A tryptophan, set in a loop just ahead of a proline, was the landmark of this site on glutaredoxin from an Acidobacteriota bacterium. The binder was an antibody Fv, numbered here sequentially along each chain.

Target: MSSELKQQVEDLIVNNPVHVFMKGTPEWPQCGFSKATCDALRSIDVQFTATNVLEDLDDYRATLLDVAAWPTIPQVFIGGDFVGGCDIVLEMLRNGELEEKIGALTEE

Starting design: VH: EVQLQESGPSLVKPSQTLSLTCSVTGDFIDDDIWSWIRKFPGNKLEYMGYIDDDGYTFYHPSLKSRISITRDTSKNQYYLQLNSVTTEDTATYYCARRGDDYWGQGTSVTVSS VL: DIVLTQSPATLSVTPGDSVSLSCRASQSVSTILHWYQQKSHESPRLLIKYADELDSGIPSRFSGSGSGTDFTLSINSVETEDFGMYFCQQSRGAVPTFGGGTKLEIK

Folding the sequences together gives this model.
């Protein structure tokens, strides 16, 4: 695990209102979990940024496990908070918590 | 239809390594997350860990020093190794997809001298 | 680890009764809580996922409710095939955990 990568990951989380660490890109997802996560965010018109962890998969996994204590990809961060992976985000869409979390970003 | 079947020894001596196999049909083990779960006498369930679609493993922190989960995608099998077993590792061991929707029948393992 | 506490430990009922089983989490798990049934000598069977979503093929007499820390599994008009153990499980945390179970038995 690179300390340089950890800093980059922490910067992405802090500097982007909604950030997704995923396999592939939002335009070309490389796994069904990553695709479903992007689709969930798009279904409520959320603008988000993304990191393709396949560019350095082993180091991203180790770093994200350290930062978020979460072992799987994708990982979604909203307002600097780790929200969950694919299944949690899909459930948050179904139960209304995703829209609520996004809505909280515009409240200061 | 997804089916999982555990196999391995039913009796292991203390300090030895417990080795189990999960054989999967109806799905490909490199397409999902595959878990090991155990049930102790007295009905306590413990999630032990998993191997994902890329071969990445996650382990319960209390087992991390002793556990290894591996796979052979050509046989569509994944494996549990638990080192340095004690009588407290006596349990029924299950393999499961994602730890939730498809479970094997379970295999009973006794650790005894 | 997130601790799940199930109550009661044992629930004795007559077929046809309606019952509720409780699961309480040590911290919020949102709606990321699941219910399993396990009969003697069988593997666990998923009943309810995500607090209230009935799994495919599960009879409609089963239902779930709750969010956060307090969850309930309800069985409307218990049938003889329903006797056995019931476990809750959370997967909100990185380490999934199970409750200690409720035994549903014939009175």
């Amino acid at each position: 695990m690179s300390s340089e990568l950890k800093q980059q990951v922490e910067d992405l989380i802090v500097n982007n209102p909604v950030h997704v660490f995923m396999k592939g890109t939002p335009e070309w997802p490389q796994c069904g979990f990553s695709k479903a996560t992007c689709d969930a965010l798009r279904s409520i018109d959320v603008q988000f940024t993304a990191t393709n962890v396949l560019e350095d998969l082993d180091d991203y996994r180790a770093t994200l496990l350290d930062v978020a204590a979460w072992p799987t990809i994708p990982q979604v961060f909203i307002g600097g908070d780790f929200v969950g992976g694919c299944d949690i985000v899909l459930e948050m869409l179904r139960n209304g918590e995703l829209e609520e979390k996004i809505g909280a970003l515009t409240e200061e | 239809e997804v089916q999982l079947q555990e196999s391995g020894p039913s009796l292991v001596k203390p300090s030895q390594t417990l080795s189990l196999t999960c054989s999967v049909t109806g799905d490909f083990i490199d397409d999902d997350i595959w878990s090991w779960i155990r049930k102790f006498p007295g009905n306590k369930l413990e999630y032990m860990g998993y191997i994902d679609d890329d071969g990445y493993t996650f382990y319960h922190p209390s087992l991390k020093s002793r556990i290894s989960i591996t796979r052979d995608t050509s046989k569509n099998q994944y494996y549990l190794q638990l080192n340095s077993v004690t009588t407290e590792d006596t349990a029924t061991y299950y393999c499961a997809r994602r730890g939730d929707d498809y479970w094997g029948q379970g295999t009973s393992v006794t650790v005894s001298s | 680890d997130i601790v799940l506490t199930q109550s009661p430990a044992t629930l004795s009922v007559t077929p046809g009764d309606s019952v509720s089983l409780s699961c309480r989490a040590s911290q919020s798990v949102s709606t990321i809580l699941h219910w399993y049934q396990q009969k003697s000598h069988e593997s666990p069977r998923l009943l309810i996922k995500y607090a209230d979503e009935l799994d495919s093929g599960i009879p409609s007499r089963f239902s779930g409710s709750g969010s956060g820390t307090d969850f309930t599994l309800s069985i409307n008009s218990v049938e003889t095939e329903d006797f056995g153990m019931y476990f809750c499980q959370q997967s909100r945390g990185a380490v999934p955990t199970f409750g200690g179970g409720t035994k549903l038995e014939i009175k």

All structures and binding changes came from a model's assessment of each variant's interface, and none was measured. At the start, the light chain lay against that tryptophan, target W70, and the helical stretch from target I88 to E97, while the heavy chain met target K23, R61, P71 and T72. Each step was compared with the baseline, the best design up to that point.

Step 1 paired heavy-chain Y50T with light-chain S30N. The tyrosine had rested on target T72, and the serine had hydrogen-bonded to target E97. Computed binding went down. Neither replacement held a steady contact, and neighbouring light-chain T31 lost its bonds to target E91 and N95, suggesting that the disturbance spread along CDR-L1.

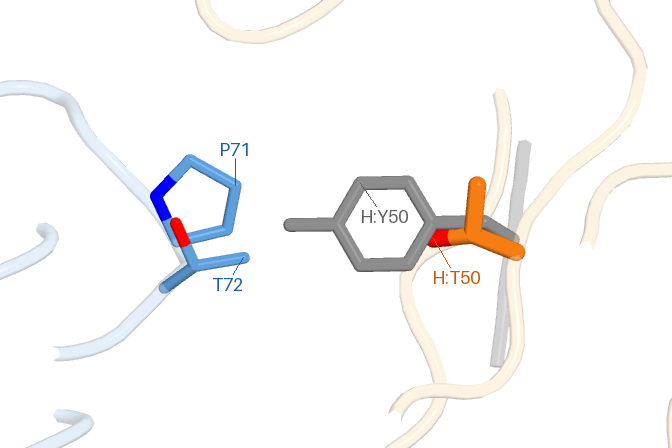
Heavy-chain Y50T beside target P71 and T72, with the old side chain gray, the new one orange and the target's residues blue. These views use one predicted model apiece and draw its polar contacts as dashes; the description keeps to bonds found in a majority of the models.

Step 2 made light-chain Y50N and D52Q. The tyrosine had lain against target E91 and formed a backbone hydrogen bond with target R94, the aspartate's salt-bridge partner. The variant was predicted to bind worse. The asparagine hydrogen-bonded to target E91, but the glutamine only grazed R94, so the new bond probably failed to repay the lost ring and charge pair.

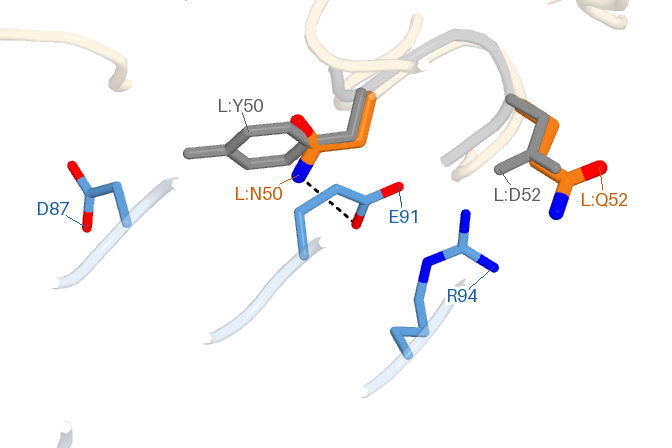
Light-chain Y50N and D52Q with target D87, E91 and R94.

Step 3 combined heavy-chain D54E and light-chain T31R. The aspartate had bridged target K23 and R61, and the threonine had hydrogen-bonded to target E91 and N95. This pair underperformed badly in silico. The Fv could not be placed reliably, leaving no contacts to interpret, though either longer side chain may have outgrown its space.

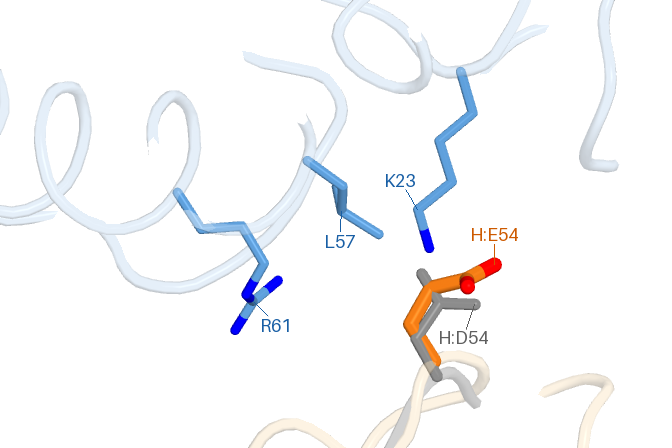
Heavy-chain D54E among target K23, L57 and R61.

Step 4 introduced light-chain E53Q and A94P. The glutamate had sat near the equally negative target E91, and the alanine had touched target W70. The mutations were expected to enhance affinity, and both entered the baseline. The glutamine hydrogen-bonded to target E91 and leaned on R94, while the proline stayed against target W70. Heavy-chain R98 also gained a salt bridge to target D87. Relief of repulsion and a stiffer CDR-L3 were both plausible contributors.

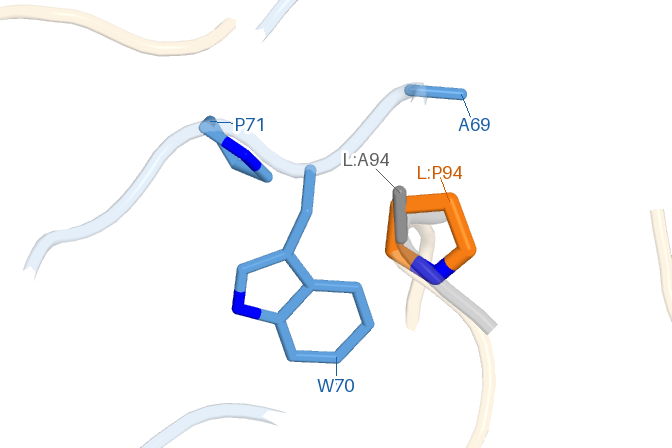
Light-chain A94P next to target A69, W70 and P71.

Step 5 tried light-chain Y50R and S91F. The tyrosine had engaged target E91 and R94, whereas the serine had only brushed target W70 and I88. Computed binding fell sharply, and no dependable binding mode emerged. Arginine may have been repelled by target R94, or phenylalanine may have lacked room.

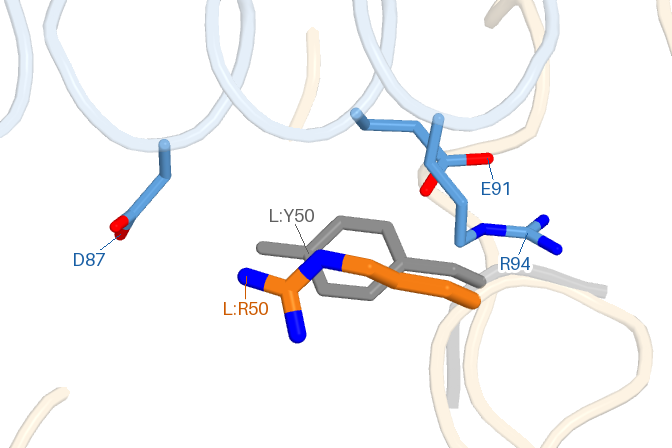
Light-chain Y50R, overlaid on the baseline's pose, with target D87, E91 and R94.

Step 6 joined heavy-chain D53Q to light-chain T31L. The aspartate had formed a salt bridge with target K23, and the threonine had bonded to target E91 and N95. The design was predicted to bind far worse. Its placement was uncertain, but losing a charge in one patch and a hydroxyl in another could have loosened both.

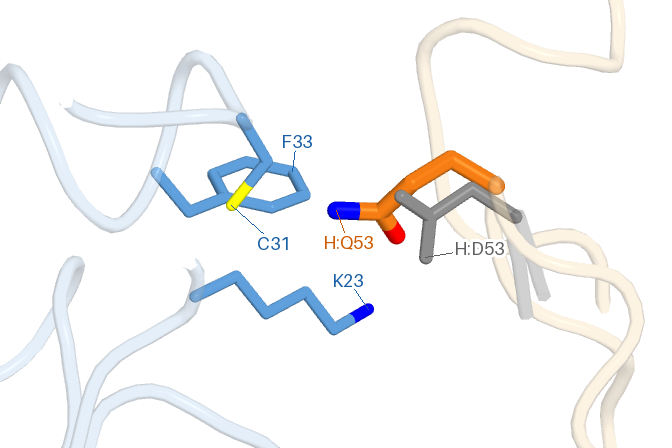
Heavy-chain D53Q near target K23, C31 and F33.

Step 7 made heavy-chain I33Y and light-chain G93S, at residues that had scarcely reached target T72 and W70, respectively. The variant outperformed the baseline in silico and replaced it. The tyrosine settled against target F33 and T72, the serine remained at the edge of target W70, and light-chain P94 picked up target P71. An aromatic ring filling unused space seemed the likeliest explanation, although the serine could have helped by reshaping its loop.

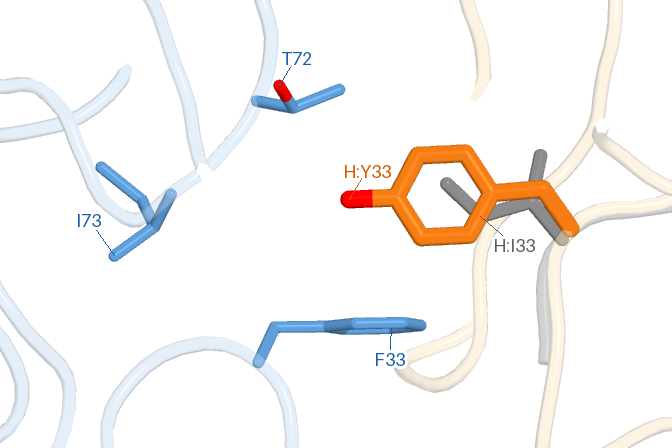
Heavy-chain I33Y with target F33, T72 and I73.

Step 8 brought together heavy-chain D53Y and light-chain T31R, replacing the partner of target K23 and that of target E91 and N95. The pair was expected to reduce affinity greatly. No trustworthy complex was obtained, so crowding at these short polar positions remained a conjecture.

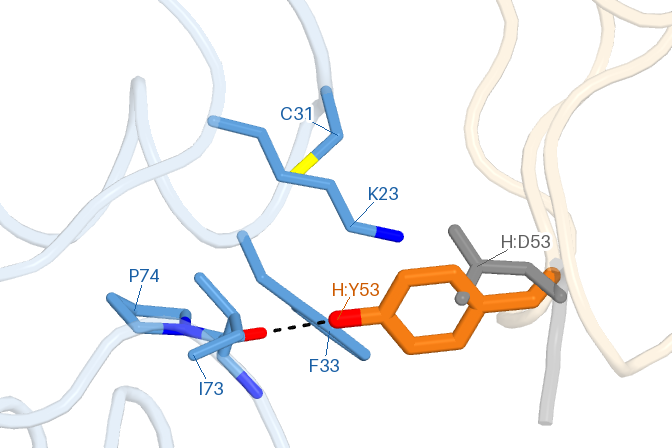
Heavy-chain D53Y amid target K23, C31, F33, I73 and P74.

Step 9 altered CDR-H2 with heavy-chain D53I and Y56Q. The aspartate had paired with target K23, and the tyrosine had lain along target R61. Computed binding dropped steeply, and the Fv's orientation was unresolved. The loop had probably given up too much of its hold on the two basic residues.

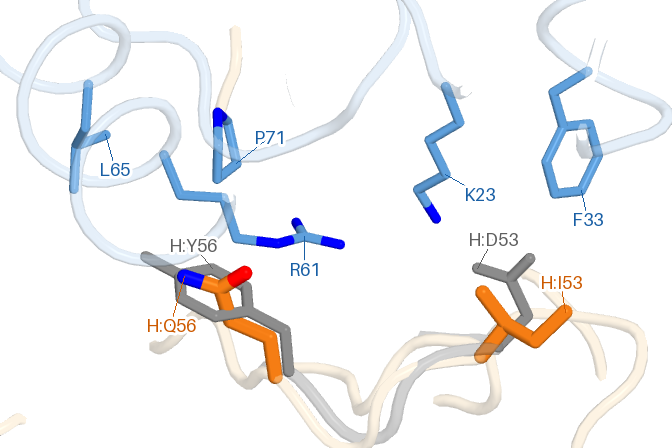
Heavy-chain D53I and Y56Q, superimposed on the baseline's pose, with target K23, F33, R61, L65 and P71.

Step 10 tested heavy-chain Y56D with light-chain R92T. The tyrosine had rested against target R61, and the arginine had hydrogen-bonded to the backbone of target V83. The variant underperformed by a wide margin in silico. The aspartate made a salt bridge with target R61, but the threonine merely skimmed target W70 and I88. An extra charge pair apparently could not make up for the ring and the arginine's reach.

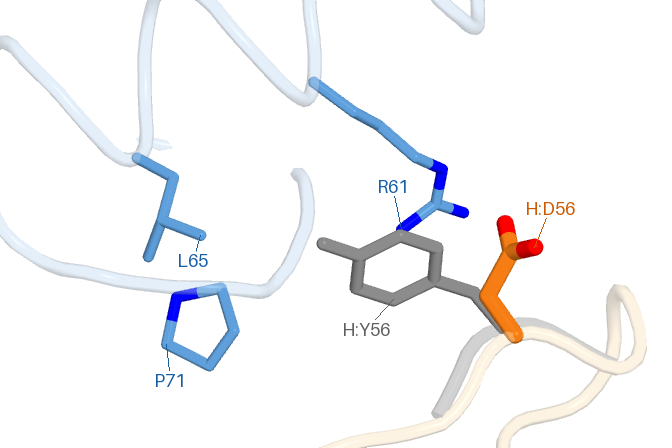
Heavy-chain Y56D beside target R61, L65 and P71.

Step 11 made heavy-chain D52V and F58V. The aspartate had formed a salt bridge with target R61, and the phenylalanine had covered target L65 and P71. Computed binding went up, and both valines were carried forward. Heavy-chain V52 hardly reached target T72, while V58 kept target P71. Heavy-chain Y56 regained target P71, and heavy-chain Y50 left target T72. These contacts did not readily explain the gain; perhaps the loop seated better, with heavy-chain D54 still pairing with target R61.

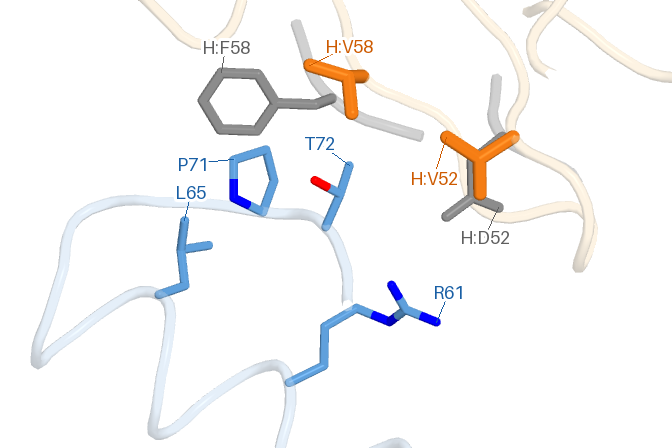
Heavy-chain F58V and D52V with target R61, L65, P71 and T72.

Step 12 coupled heavy-chain R98E with light-chain S93R. The arginine had paired with target D87, and the serine had made only glancing contact with target W70. The result was predicted to bind much worse. The glutamate found no stable partner, and the new arginine touched target A69. Although some contacts appeared elsewhere, light-chain S30 and T31 lost their bonds to target E97 and E91. Reversing a charge opposite target D87 was a likely cost, though not separable from the other mutation.

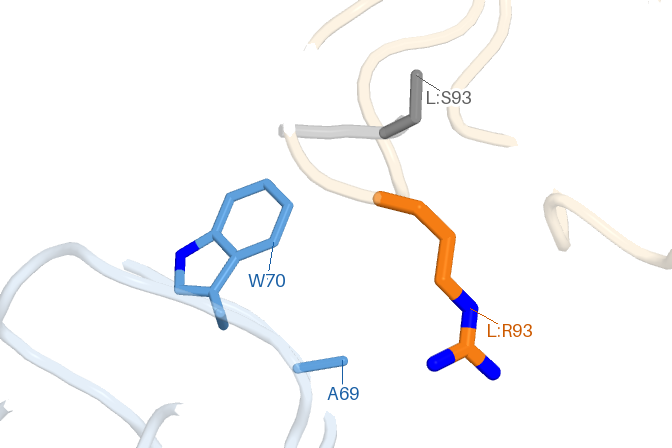
Light-chain S93R near target A69 and W70.

Step 13 combined light-chain Q53D and S93R. The glutamine had leaned on target R94, with the serine at the fringe of target W70. These mutations were expected to reduce affinity substantially. The aspartate formed a salt bridge with target R94, but both it and light-chain D52 sat close to target E91, suggesting repulsion. The arginine added little contact, and the same two CDR-L1 bonds vanished as in step 12, so it may have shared the blame.

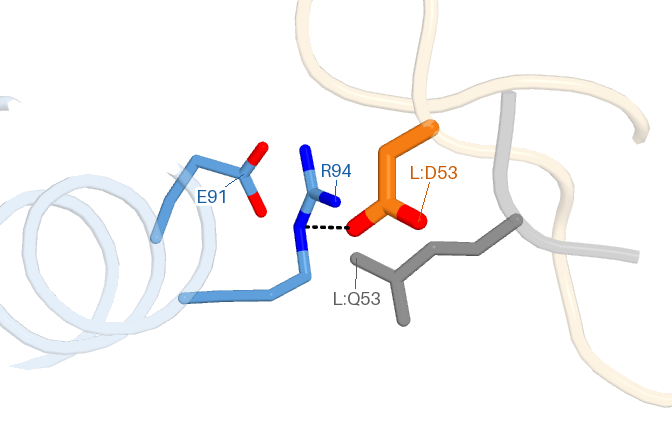
Light-chain Q53D with target E91 and R94.

Step 14 introduced heavy-chain R98N and light-chain T31S, where the old residues had engaged target D87 and target E91 and N95, respectively. Computed binding went down markedly. The asparagine made no lasting contact, the serine barely reached the threonine's partners, and light-chain Y50 lost its backbone bond with target R94. Beyond the missing salt bridge, threonine's methyl group may have mattered for orienting its hydroxyl.

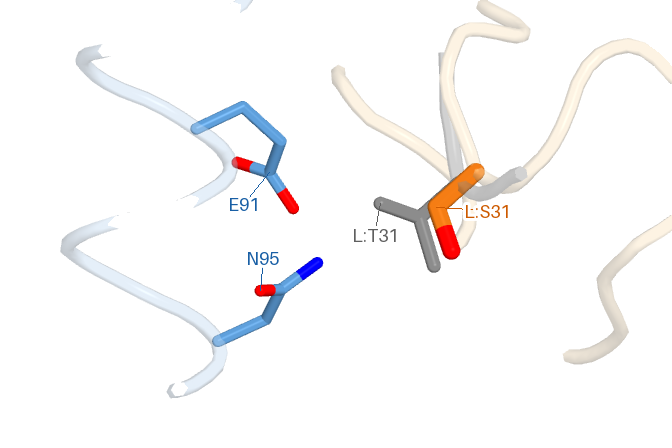
Light-chain T31S beside target E91 and N95.

Step 15 made heavy-chain D54V and light-chain D52P. The first aspartate had bridged target K23 and R61, and the second had paired with target R94. The variant heavily underperformed in silico and yielded no reliable arrangement. Removing salt bridges from both chains was a plausible cause, and proline may also have distorted CDR-L2.

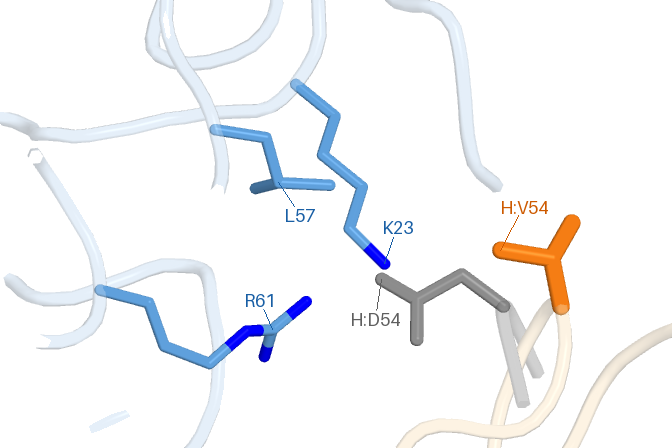
Heavy-chain D54V, laid onto the baseline's pose, with target K23, L57 and R61.

The best design came from step 11 and was predicted to bind far better than the start, with a confidently modelled interface. It carried heavy-chain I33Y, D52V and F58V and light-chain E53Q, G93S and A94P.

Final design: VH: EVQLQESGPSLVKPSQTLSLTCSVTGDFIDDDYWSWIRKFPGNKLEYMGYIVDDGYTVYHPSLKSRISITRDTSKNQYYLQLNSVTTEDTATYYCARRGDDYWGQGTSVTVSS VL: DIVLTQSPATLSVTPGDSVSLSCRASQSVSTILHWYQQKSHESPRLLIKYADQLDSGIPSRFSGSGSGTDFTLSINSVETEDFGMYFCQQSRSPVPTFGGGTKLEIK

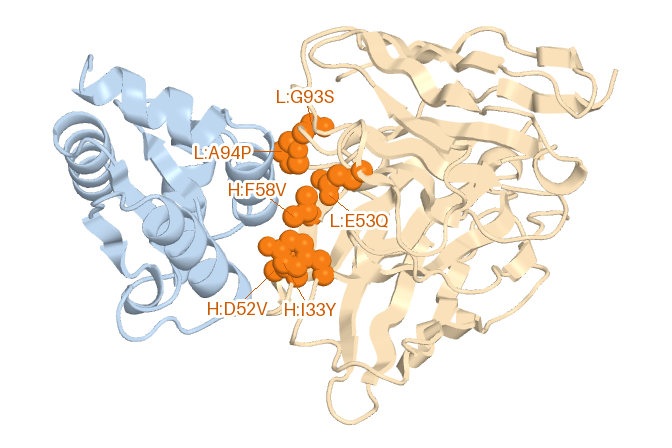
The whole final complex, with the target pale blue, the binder pale orange and side chains that differ from the start as orange spheres.

Overall, the predictions favored matched charges around a patch of ring contacts, although every mutation came paired, so single-position preferences remained inferences. Aspartates at heavy-chain 53 and 54 served the basic patch of target K23 and R61, heavy-chain R98 met target D87, and light-chain D52 met target R94. Tyrosines at heavy-chain 33 and 56, valine at heavy-chain 58 and proline at light-chain 94 covered target F33 and the loop from W70 to T72. Heavy-chain 52 did not need its charge when changed alongside position 58.

Along the target's helical stretch, the predictions favored small hydrogen-bonding residues in light-chain S30 and T31, an aromatic at light-chain 50, a neutral amide at light-chain 53 and a long arginine at light-chain 92. They argued against an acid at light-chain 53 near target E91, bulky side chains at light-chain 31, 91 or 93, and replacing heavy-chain D53, D54 or R98.